Nanobody substitutions against a WYL domain-containing protein

The target is a WYL domain-containing protein from Brevibacillus laterosporus.

Target sequence: MDWLINSEQNGKNLVPFVVELTRDGTRQAKSILDLVRVVEERCDGTGWIDTRIPRTEIPFYAELVWNLGMEAMAKEPQELISYVREKIKKMAEHYQ

Starting nanobody, numbered sequentially: QVQLVESGGGLVRTGGSLRLSCAASGSTSGINNMKWYRQAPGLQREWIATIYYSGRVSYASSVEGRFTGSRENEETVYLYLNNLEPEDTAVYYCEVRDVLEKVDYWGQGTQVTVSS

Predicted starting complex, target first:
């Protein structure tokens, strides 16, 4: 199958993925295969991610952000942030 | 597949300037941030700048203020090297990550030589 016919759609379906990381978040993210190549580090040990991801992979990256907990703050994309917020809501309801 | 070609290197006197170019070709729909590295003889490869897809640039402290990166378009970036010193002598490399294929591509490098 020639995925090149769909390459323009995949290019059009890339979205920003921007995350701020604490010192611990940066250390953890560097140990995660899907994040290590895109993590940047500051002199104080905090870090950030500023890249693009396929829109179809938003749930996957949202789960990675979720697993970093309070050590990561996603800034983009909004659909990823909404995913995390909905998961927080569901967890809060689960523990009532 | 992506091919990266660096160009613009050469021999220049101390205090001189050069403009390096990196051009991507091939299946470029997934390329994203483009990075510049350099490697001097006997030393490890050193990151020097990231030119983000947006055109924003971050720099290593060793070159900030002297080097300027810019993006012409999705496939082409530049690195302006100013106030060059002999310590800047190195092979300069461009690197890009294809975020669809999850693969990094490297150019073959362009030599910069700064004479006294």
């Amino acid at each position: 199958m020639d995925w090149l016919i769909n390459s323009e759609q995949n290019g059009k379906n890339l979205v920003p993925f921007v995350v701020e990381l604490t010192r611990d978040g940066t250390r953890q993210a560097k140990s995660i295969l899907d994040l290590v190549r895109v993590v940047e580090e500051r002199c104080d040990g905090t870090g950030w991610i500023d890249t693009r991801i396929p829109r179809t992979e938003i749930p996957f990256y949202a789960e990675l952000v979720w697993n970093l907990g309070m050590e990561a703050m996603a800034k983009e994309p909004q659909e990823l942030i909404s995913y995390v917020r909905e998961k927080i809501k569901k967890m809060a309801e689960h523990y009532q | 597949q992506v091919q990266l070609v660096e160009s613009g290197g050469g021999l220049v006197r101390t205090g001189g300037s050069l403009r390096l170019s990196c051009a991507a070709s091939g299946s470029t729909s997934g390329i994203n941030n483009m990075k510049w590295y350099r490697q001097a003889p006997g030393l490890q490869r050193e990151w020097i700048a990231t030119i983000y897809y947006s055109g924003r640039v971050s720099y290593a402290s060793s070159v900030e203020g002297r080097f300027t990166g810019s993006r012409e378009n999705e496939e082409t970036v530049y690195l302006y090297l100013n106030n060059l010193e002999p310590e800047d002598t190195a092979v300069y490399y461009c690197e890009v990550r294809d975020v669809l294929e999850k693969v990094d591509y490297w150019g073959q490098g362009t030599q910069v030589t700064v004479s006294s």

All structures and binding effects described here are computed predictions, not measurements.

Step 1 makes p.Leu100Tyr and p.Asp104Ile in the binder's CDR3, where Leu100 rests on target Leu14 and Asp104 forms a salt bridge with target Arg37. The pair is predicted to weaken binding, so the starting design remains the incumbent. The pose shifts, Tyr100 hydrogen-bonds to target Asn10 and Glu57, and Ile104 finds no stable partner. Lost contacts, including binder Asn32's with target Arg52, may outweigh the gains.

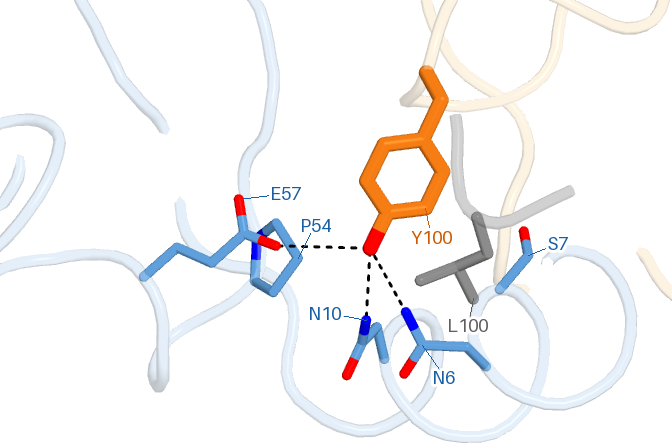
p.Leu100Tyr near target Asn10 and Glu57, with the old binder overlaid on the new pose, the old side chain gray, the new one orange and target residues blue. Dashes in these pictures mark polar contacts in a single prediction; only those that persist from model to model count as bonds in the text.

Step 2 combines p.Gly30Arg in CDR1 with p.Arg56Lys in CDR2. Gly30 grazes target Leu14, and Arg56 pairs with target Asp50. The variant scores far below the incumbent. No reliable pose emerges, so contacts cannot show which change is responsible.

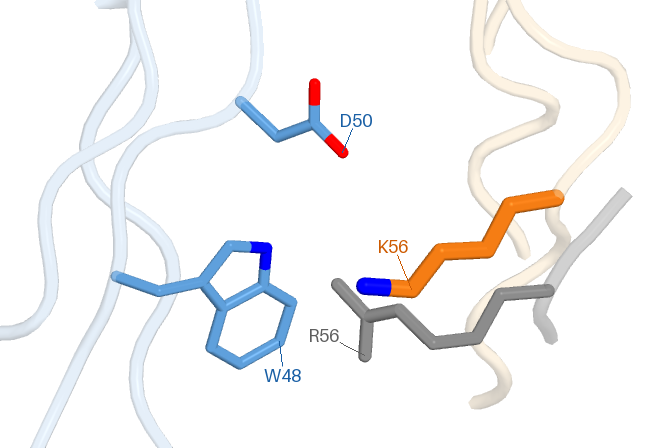
p.Arg56Lys with target Trp48 and Asp50.

In step 3, p.Tyr53Trp replaces a CDR2 ring lying against target Arg52, and p.Asp104Leu replaces the partner of target Arg37. Predicted affinity falls. The binder's placement is uncertain, leaving the cause open.

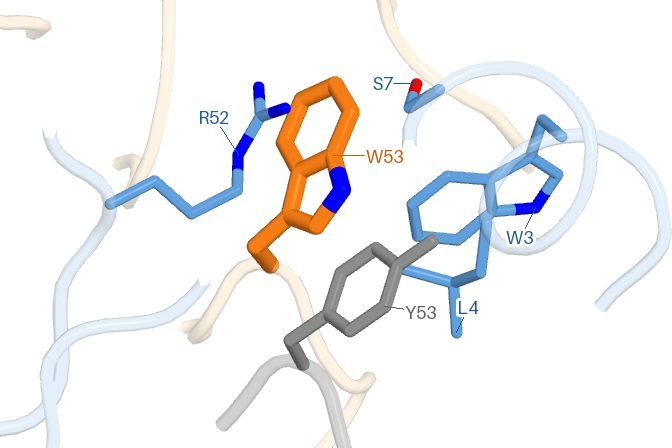
p.Tyr53Trp with target Trp3, Leu4, Ser7 and Arg52.

Step 4 tries p.Tyr53Phe, again beside target Arg52, and p.Glu101Asp, at a CDR3 position without a lasting contact. Predicted binding is about unchanged, and neither is kept. Phe53 lies against target Trp3, Leu4, Ser7 and Arg52, while Asp101 stays unengaged. The ring probably matters more than its hydroxyl.

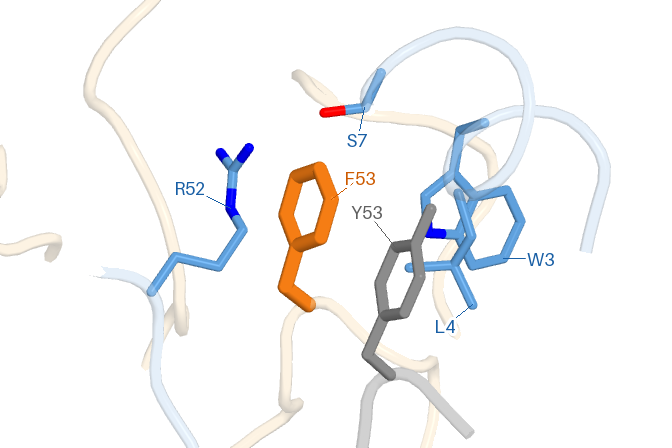
p.Tyr53Phe with target Trp3, Leu4, Ser7 and Arg52.

Step 5 introduces p.Tyr52Ala and p.Arg97Tyr. Binder Tyr52, in CDR2, hydrogen-bonds to target Trp48 and touches target Asp50; Arg97, in CDR3, lies against target Arg37. The pair is predicted to stabilize the complex and becomes the incumbent. Ala52 fits against the same two residues, Tyr97 meets target Arg37, and binder Thr50 gains a hydrogen bond to target Glu40. Relief of repulsion between the arginines could help, as could a closer fit around alanine; their effects are not separated.

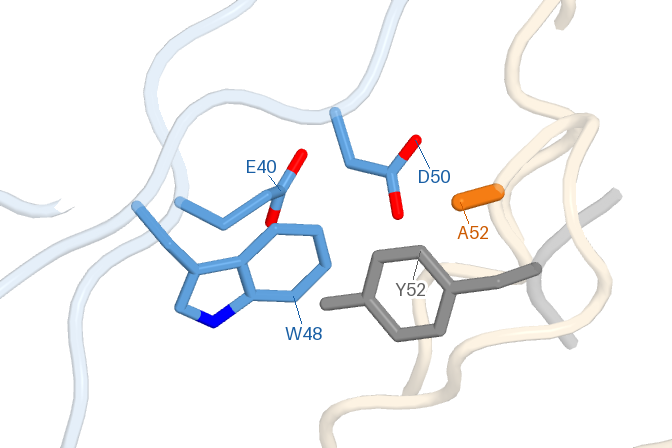
p.Tyr52Ala with target Glu40, Trp48 and Asp50.

Step 6 is p.Lys102Ile alone, at a CDR3 lysine that hydrogen-bonds to target Tyr61. It is predicted to bind worse. Ile102 holds no persistent contact, suggesting that this position needs a long, polar side chain.

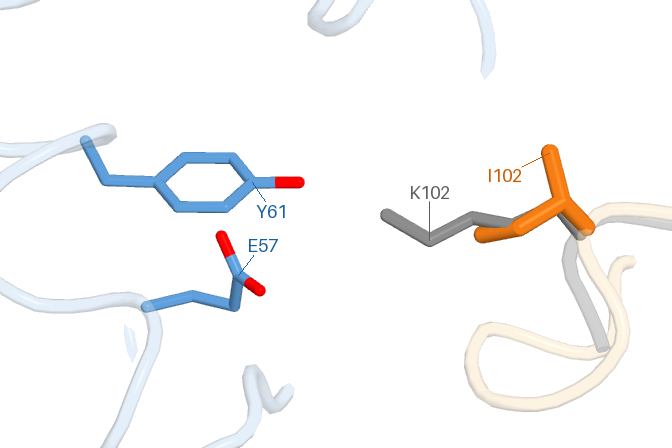
p.Lys102Ile with target Glu57 and Tyr61.

Step 7 pairs p.Arg56Leu with p.Asp104Ser. Arg56 now bridges to target Glu20 and lies over target Trp48 and Asp50, near target Arg42; Asp104 still pairs with target Arg37. The result scores below the incumbent. Leu56 retains only target Trp48, and Ser104 hydrogen-bonds to target Arg37. Two salt bridges disappear, and either loss may contribute.

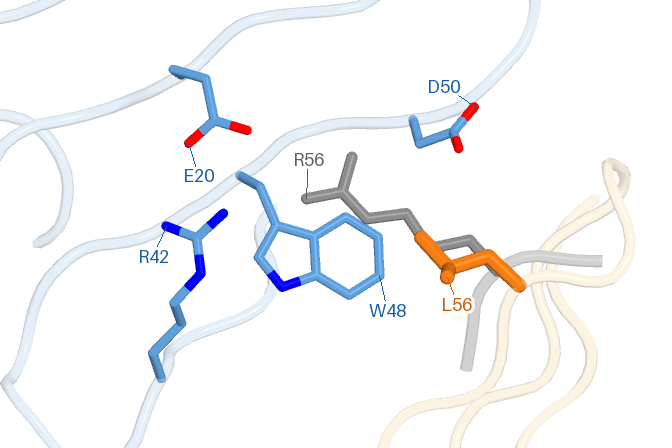
p.Arg56Leu with target Glu20, Arg42, Trp48 and Asp50.

Step 8 makes p.Asn32Trp, at a CDR1 residue hydrogen-bonded to target Thr51, and p.Asp104Tyr, opposite target Arg37. Predicted affinity falls sharply. The model yields no dependable pose from which to read contacts.

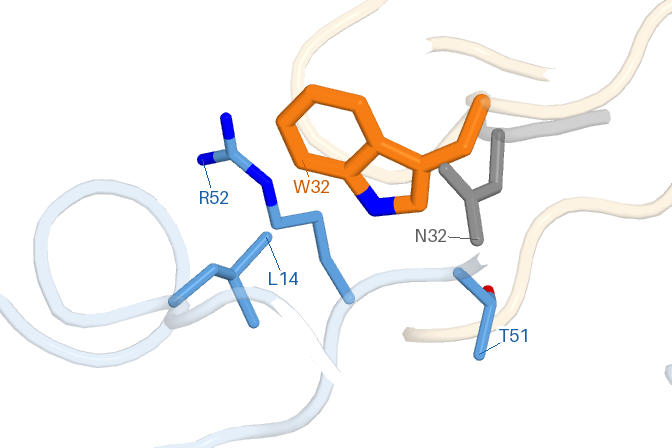
p.Asn32Trp with target Leu14, Thr51 and Arg52.

Step 9 takes p.Asp104Tyr by itself, again replacing the salt bridge to target Arg37. It is predicted to strengthen binding and is carried forward. Tyr104 packs against that arginine, plausibly because an aromatic face suits its flat, charged head. Binder Asn33 and Lys35 gain hydrogen bonds to the target backbone at Asp50 and Arg37, respectively, although Lys35 loses its bridge to target Glu40. The comparison implicates Trp32 in step 8, perhaps through excess bulk.

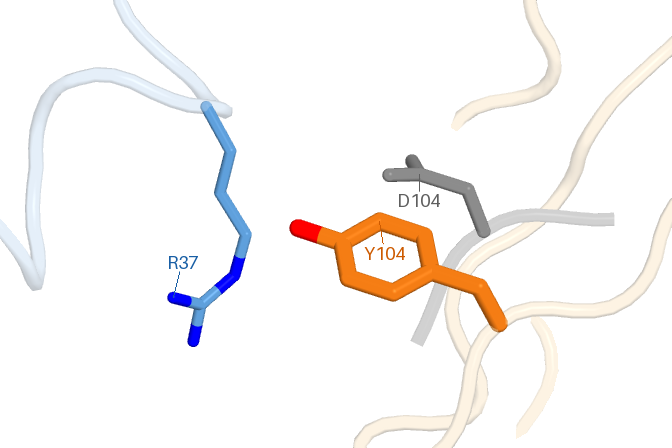
p.Asp104Tyr with target Arg37.

Step 10 combines p.Tyr53Asn and p.Tyr104Asp. Tyr53 contacts target Trp3, Leu4, Ser7 and Arg52, and Tyr104 covers target Arg37. Together they are predicted to destabilize the complex. The binder moves, Asn53 only brushes target Arg52, and Asp104 restores its salt bridge. Losing the packing of both rings is a likely cost.

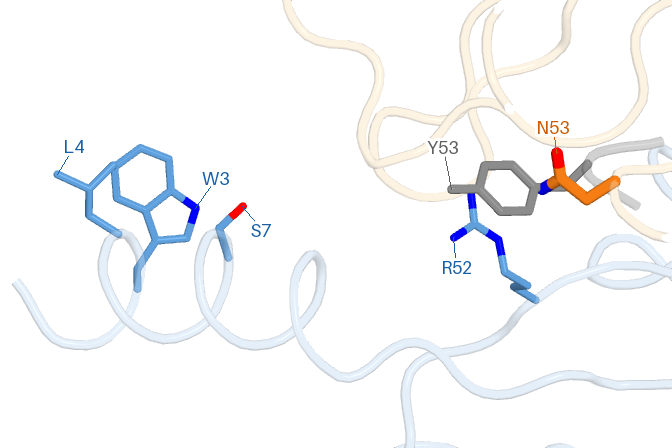
p.Tyr53Asn with target Trp3, Leu4, Ser7 and Arg52.

Step 11 applies p.Ile31Glu and p.Asn32Thr in CDR1. Ile31 hydrogen-bonds to target Arg52 through its own backbone, while Asn32 bonds to target Thr51 and the backbone of target Arg52. The variant is predicted to bind worse. Glu31 keeps the backbone bond but adds no salt bridge. Thr32 touches target Arg52 without either of asparagine's bonds, which may explain the decline.

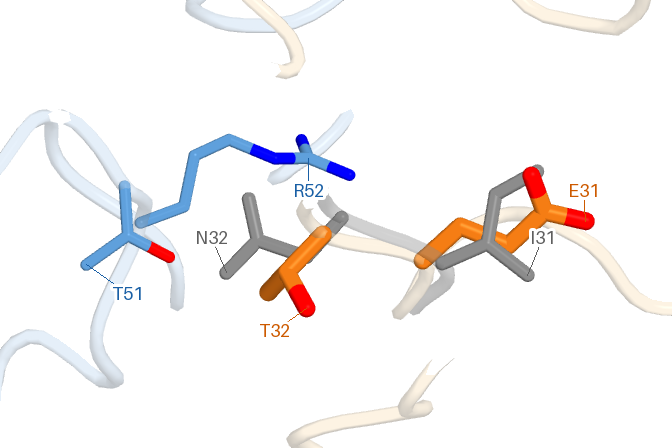
p.Ile31Glu and p.Asn32Thr with target Thr51 and Arg52.

Step 12 tests p.Gly30Thr, where glycine lightly touches target Leu14 and Arg52. It scores far below the incumbent. Thr30 does rest on target Leu14, so the contacts do not explain the drop. The loop may need glycine's small size or backbone freedom, which would also fit step 2.

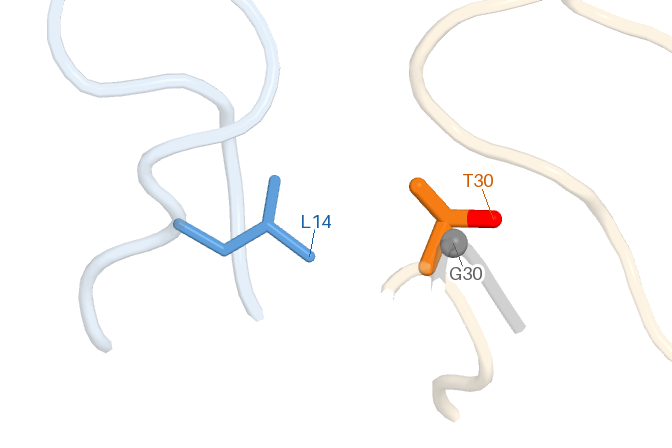
p.Gly30Thr with target Leu14.

Step 13 makes p.Tyr97His and p.Leu100Tyr, at residues lying against target Arg37 and Leu14, respectively. Predicted affinity rises, and this becomes the incumbent. His97 has no consistent contact, while Tyr100 stays on target Leu14, unlike in step 1. The broader ring may cover that leucine better, but neither substitution is tested alone.

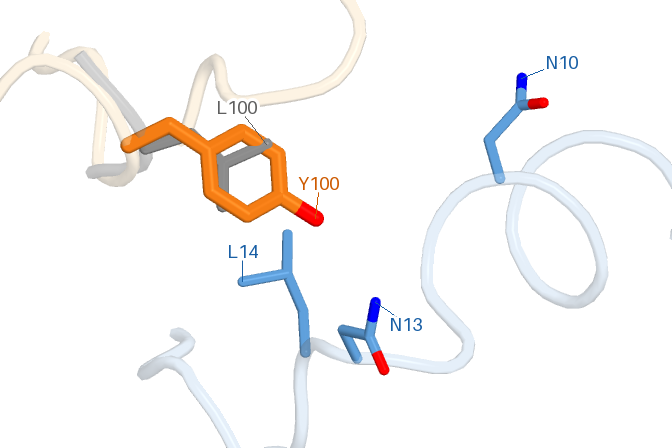
p.Leu100Tyr with target Asn10, Asn13 and Leu14.

Step 14 brings p.Asn32Val and p.Tyr100Arg. Asn32 bonds to target Thr51 and Arg52, and Tyr100 sits on target Leu14. The changes are predicted to weaken binding. Val32 touches target Arg52 but cannot make side-chain hydrogen bonds, and binder Ile31 loses its backbone bond. Arg100 scarcely reaches target Asn10 and Leu14. Both polar anchoring and hydrophobic packing appear to suffer.

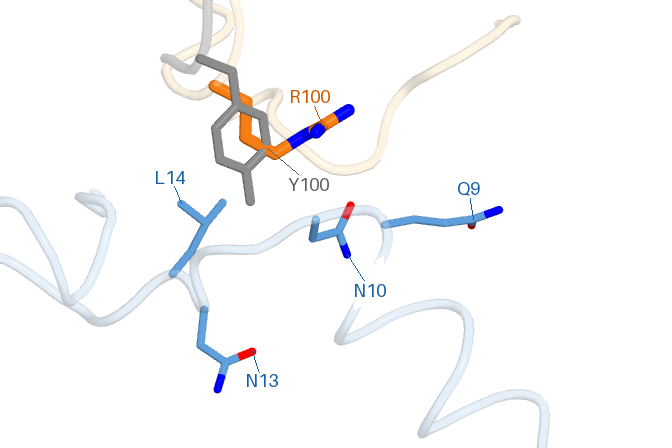
p.Tyr100Arg with target Gln9, Asn10, Asn13 and Leu14.

In step 15, p.Tyr100Leu and p.Tyr104Asp replace the rings on target Leu14 and Arg37. The pair is predicted to destabilize the complex greatly. Leu100 still meets target Leu14, and both Asp104 and His97 contact target Arg37, the aspartate through a salt bridge. These contacts seem poor replacements for the rings, in line with step 9.

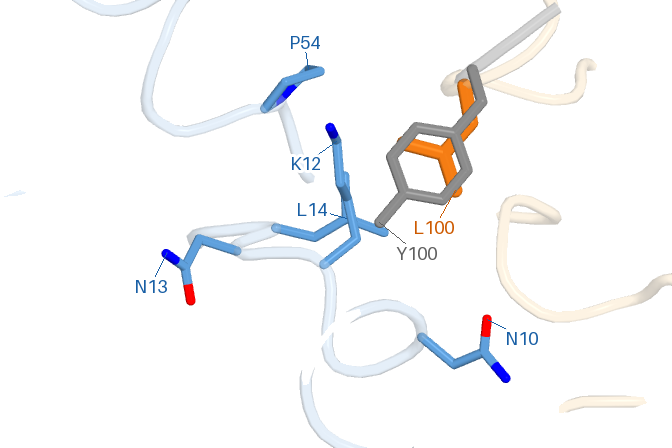
p.Tyr100Leu with target Asn10, Lys12, Asn13, Leu14 and Pro54.

Step 16 is p.Arg56Ile, at an arginine that bridges target Glu20 and Asp50 and lies on target Trp48. The design is predicted to bind much worse. Ile56 keeps only the tryptophan contact, as leucine does in step 7. Pairing with the two acids probably outweighs any repulsion from nearby target Arg42.

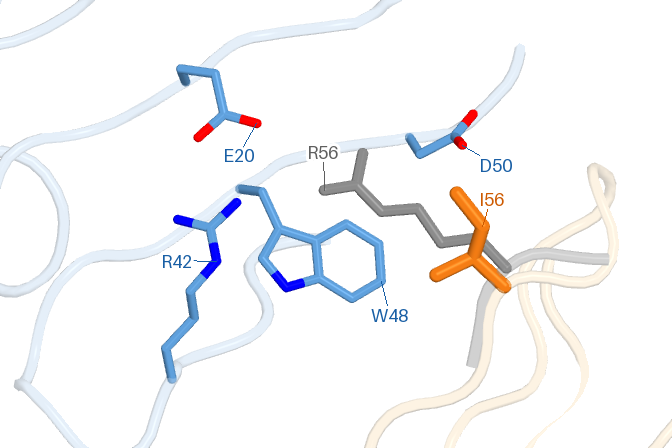
p.Arg56Ile with target Glu20, Arg42, Trp48 and Asp50.

Step 17 makes p.Glu95Met at the base of CDR3, where glutamate forms a salt bridge with target Arg37. Predicted affinity falls. Met95 makes no sustained target contact, suggesting that the arginine still needs an acidic partner alongside binder Tyr104.

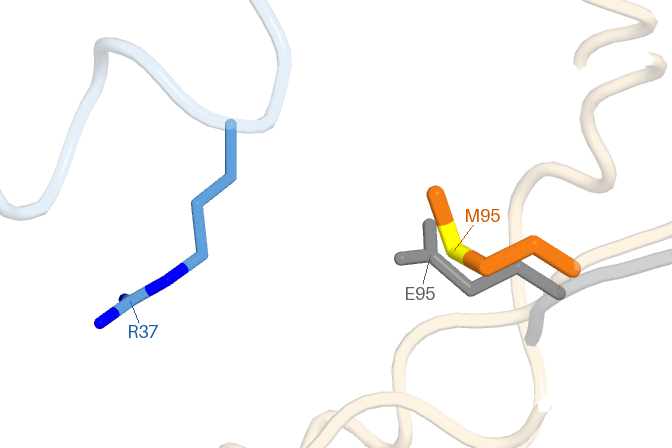
p.Glu95Met with target Arg37.

The best design overall comes from step 13 and carries p.Tyr52Ala, p.Arg97His, p.Leu100Tyr and p.Asp104Tyr. It is predicted to bind far better than the start, with a confidently modelled interface.

Final sequence: QVQLVESGGGLVRTGGSLRLSCAASGSTSGINNMKWYRQAPGLQREWIATIAYSGRVSYASSVEGRFTGSRENEETVYLYLNNLEPEDTAVYYCEVHDVYEKVYYWGQGTQVTVSS

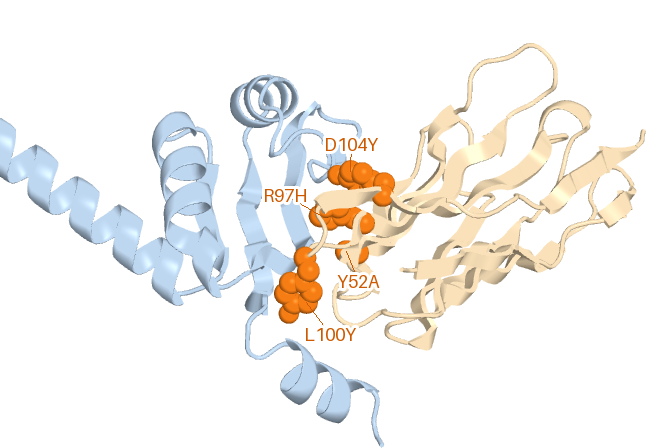
The final complex, with the target pale blue, the binder pale orange and side chains that differ from the start as orange spheres.

The predictions favor a binder that meets target Arg37 with both an acid, Glu95, and an aromatic ring, Tyr104. They favor Arg56 across target Glu20, Trp48 and Asp50, and Asn32 hydrogen-bonded to target Thr51 and Arg52. Binder position 53 appears to suit tyrosine or phenylalanine against target Arg52, while Lys102 supplies a polar reach that ends at target Glu57 in the final model. Ala52 beside target Asp50, His97, and Tyr100 on target Leu14 also belong to the favored design, though their support comes from paired changes.

The predictions argue against replacing binder Gly30 or Asn32, putting nonpolar side chains at binder positions 56, 95 or 102, and returning position 104 to aspartate. Arginine at binder position 97 may also be best avoided, since it faces the like charge of target Arg37.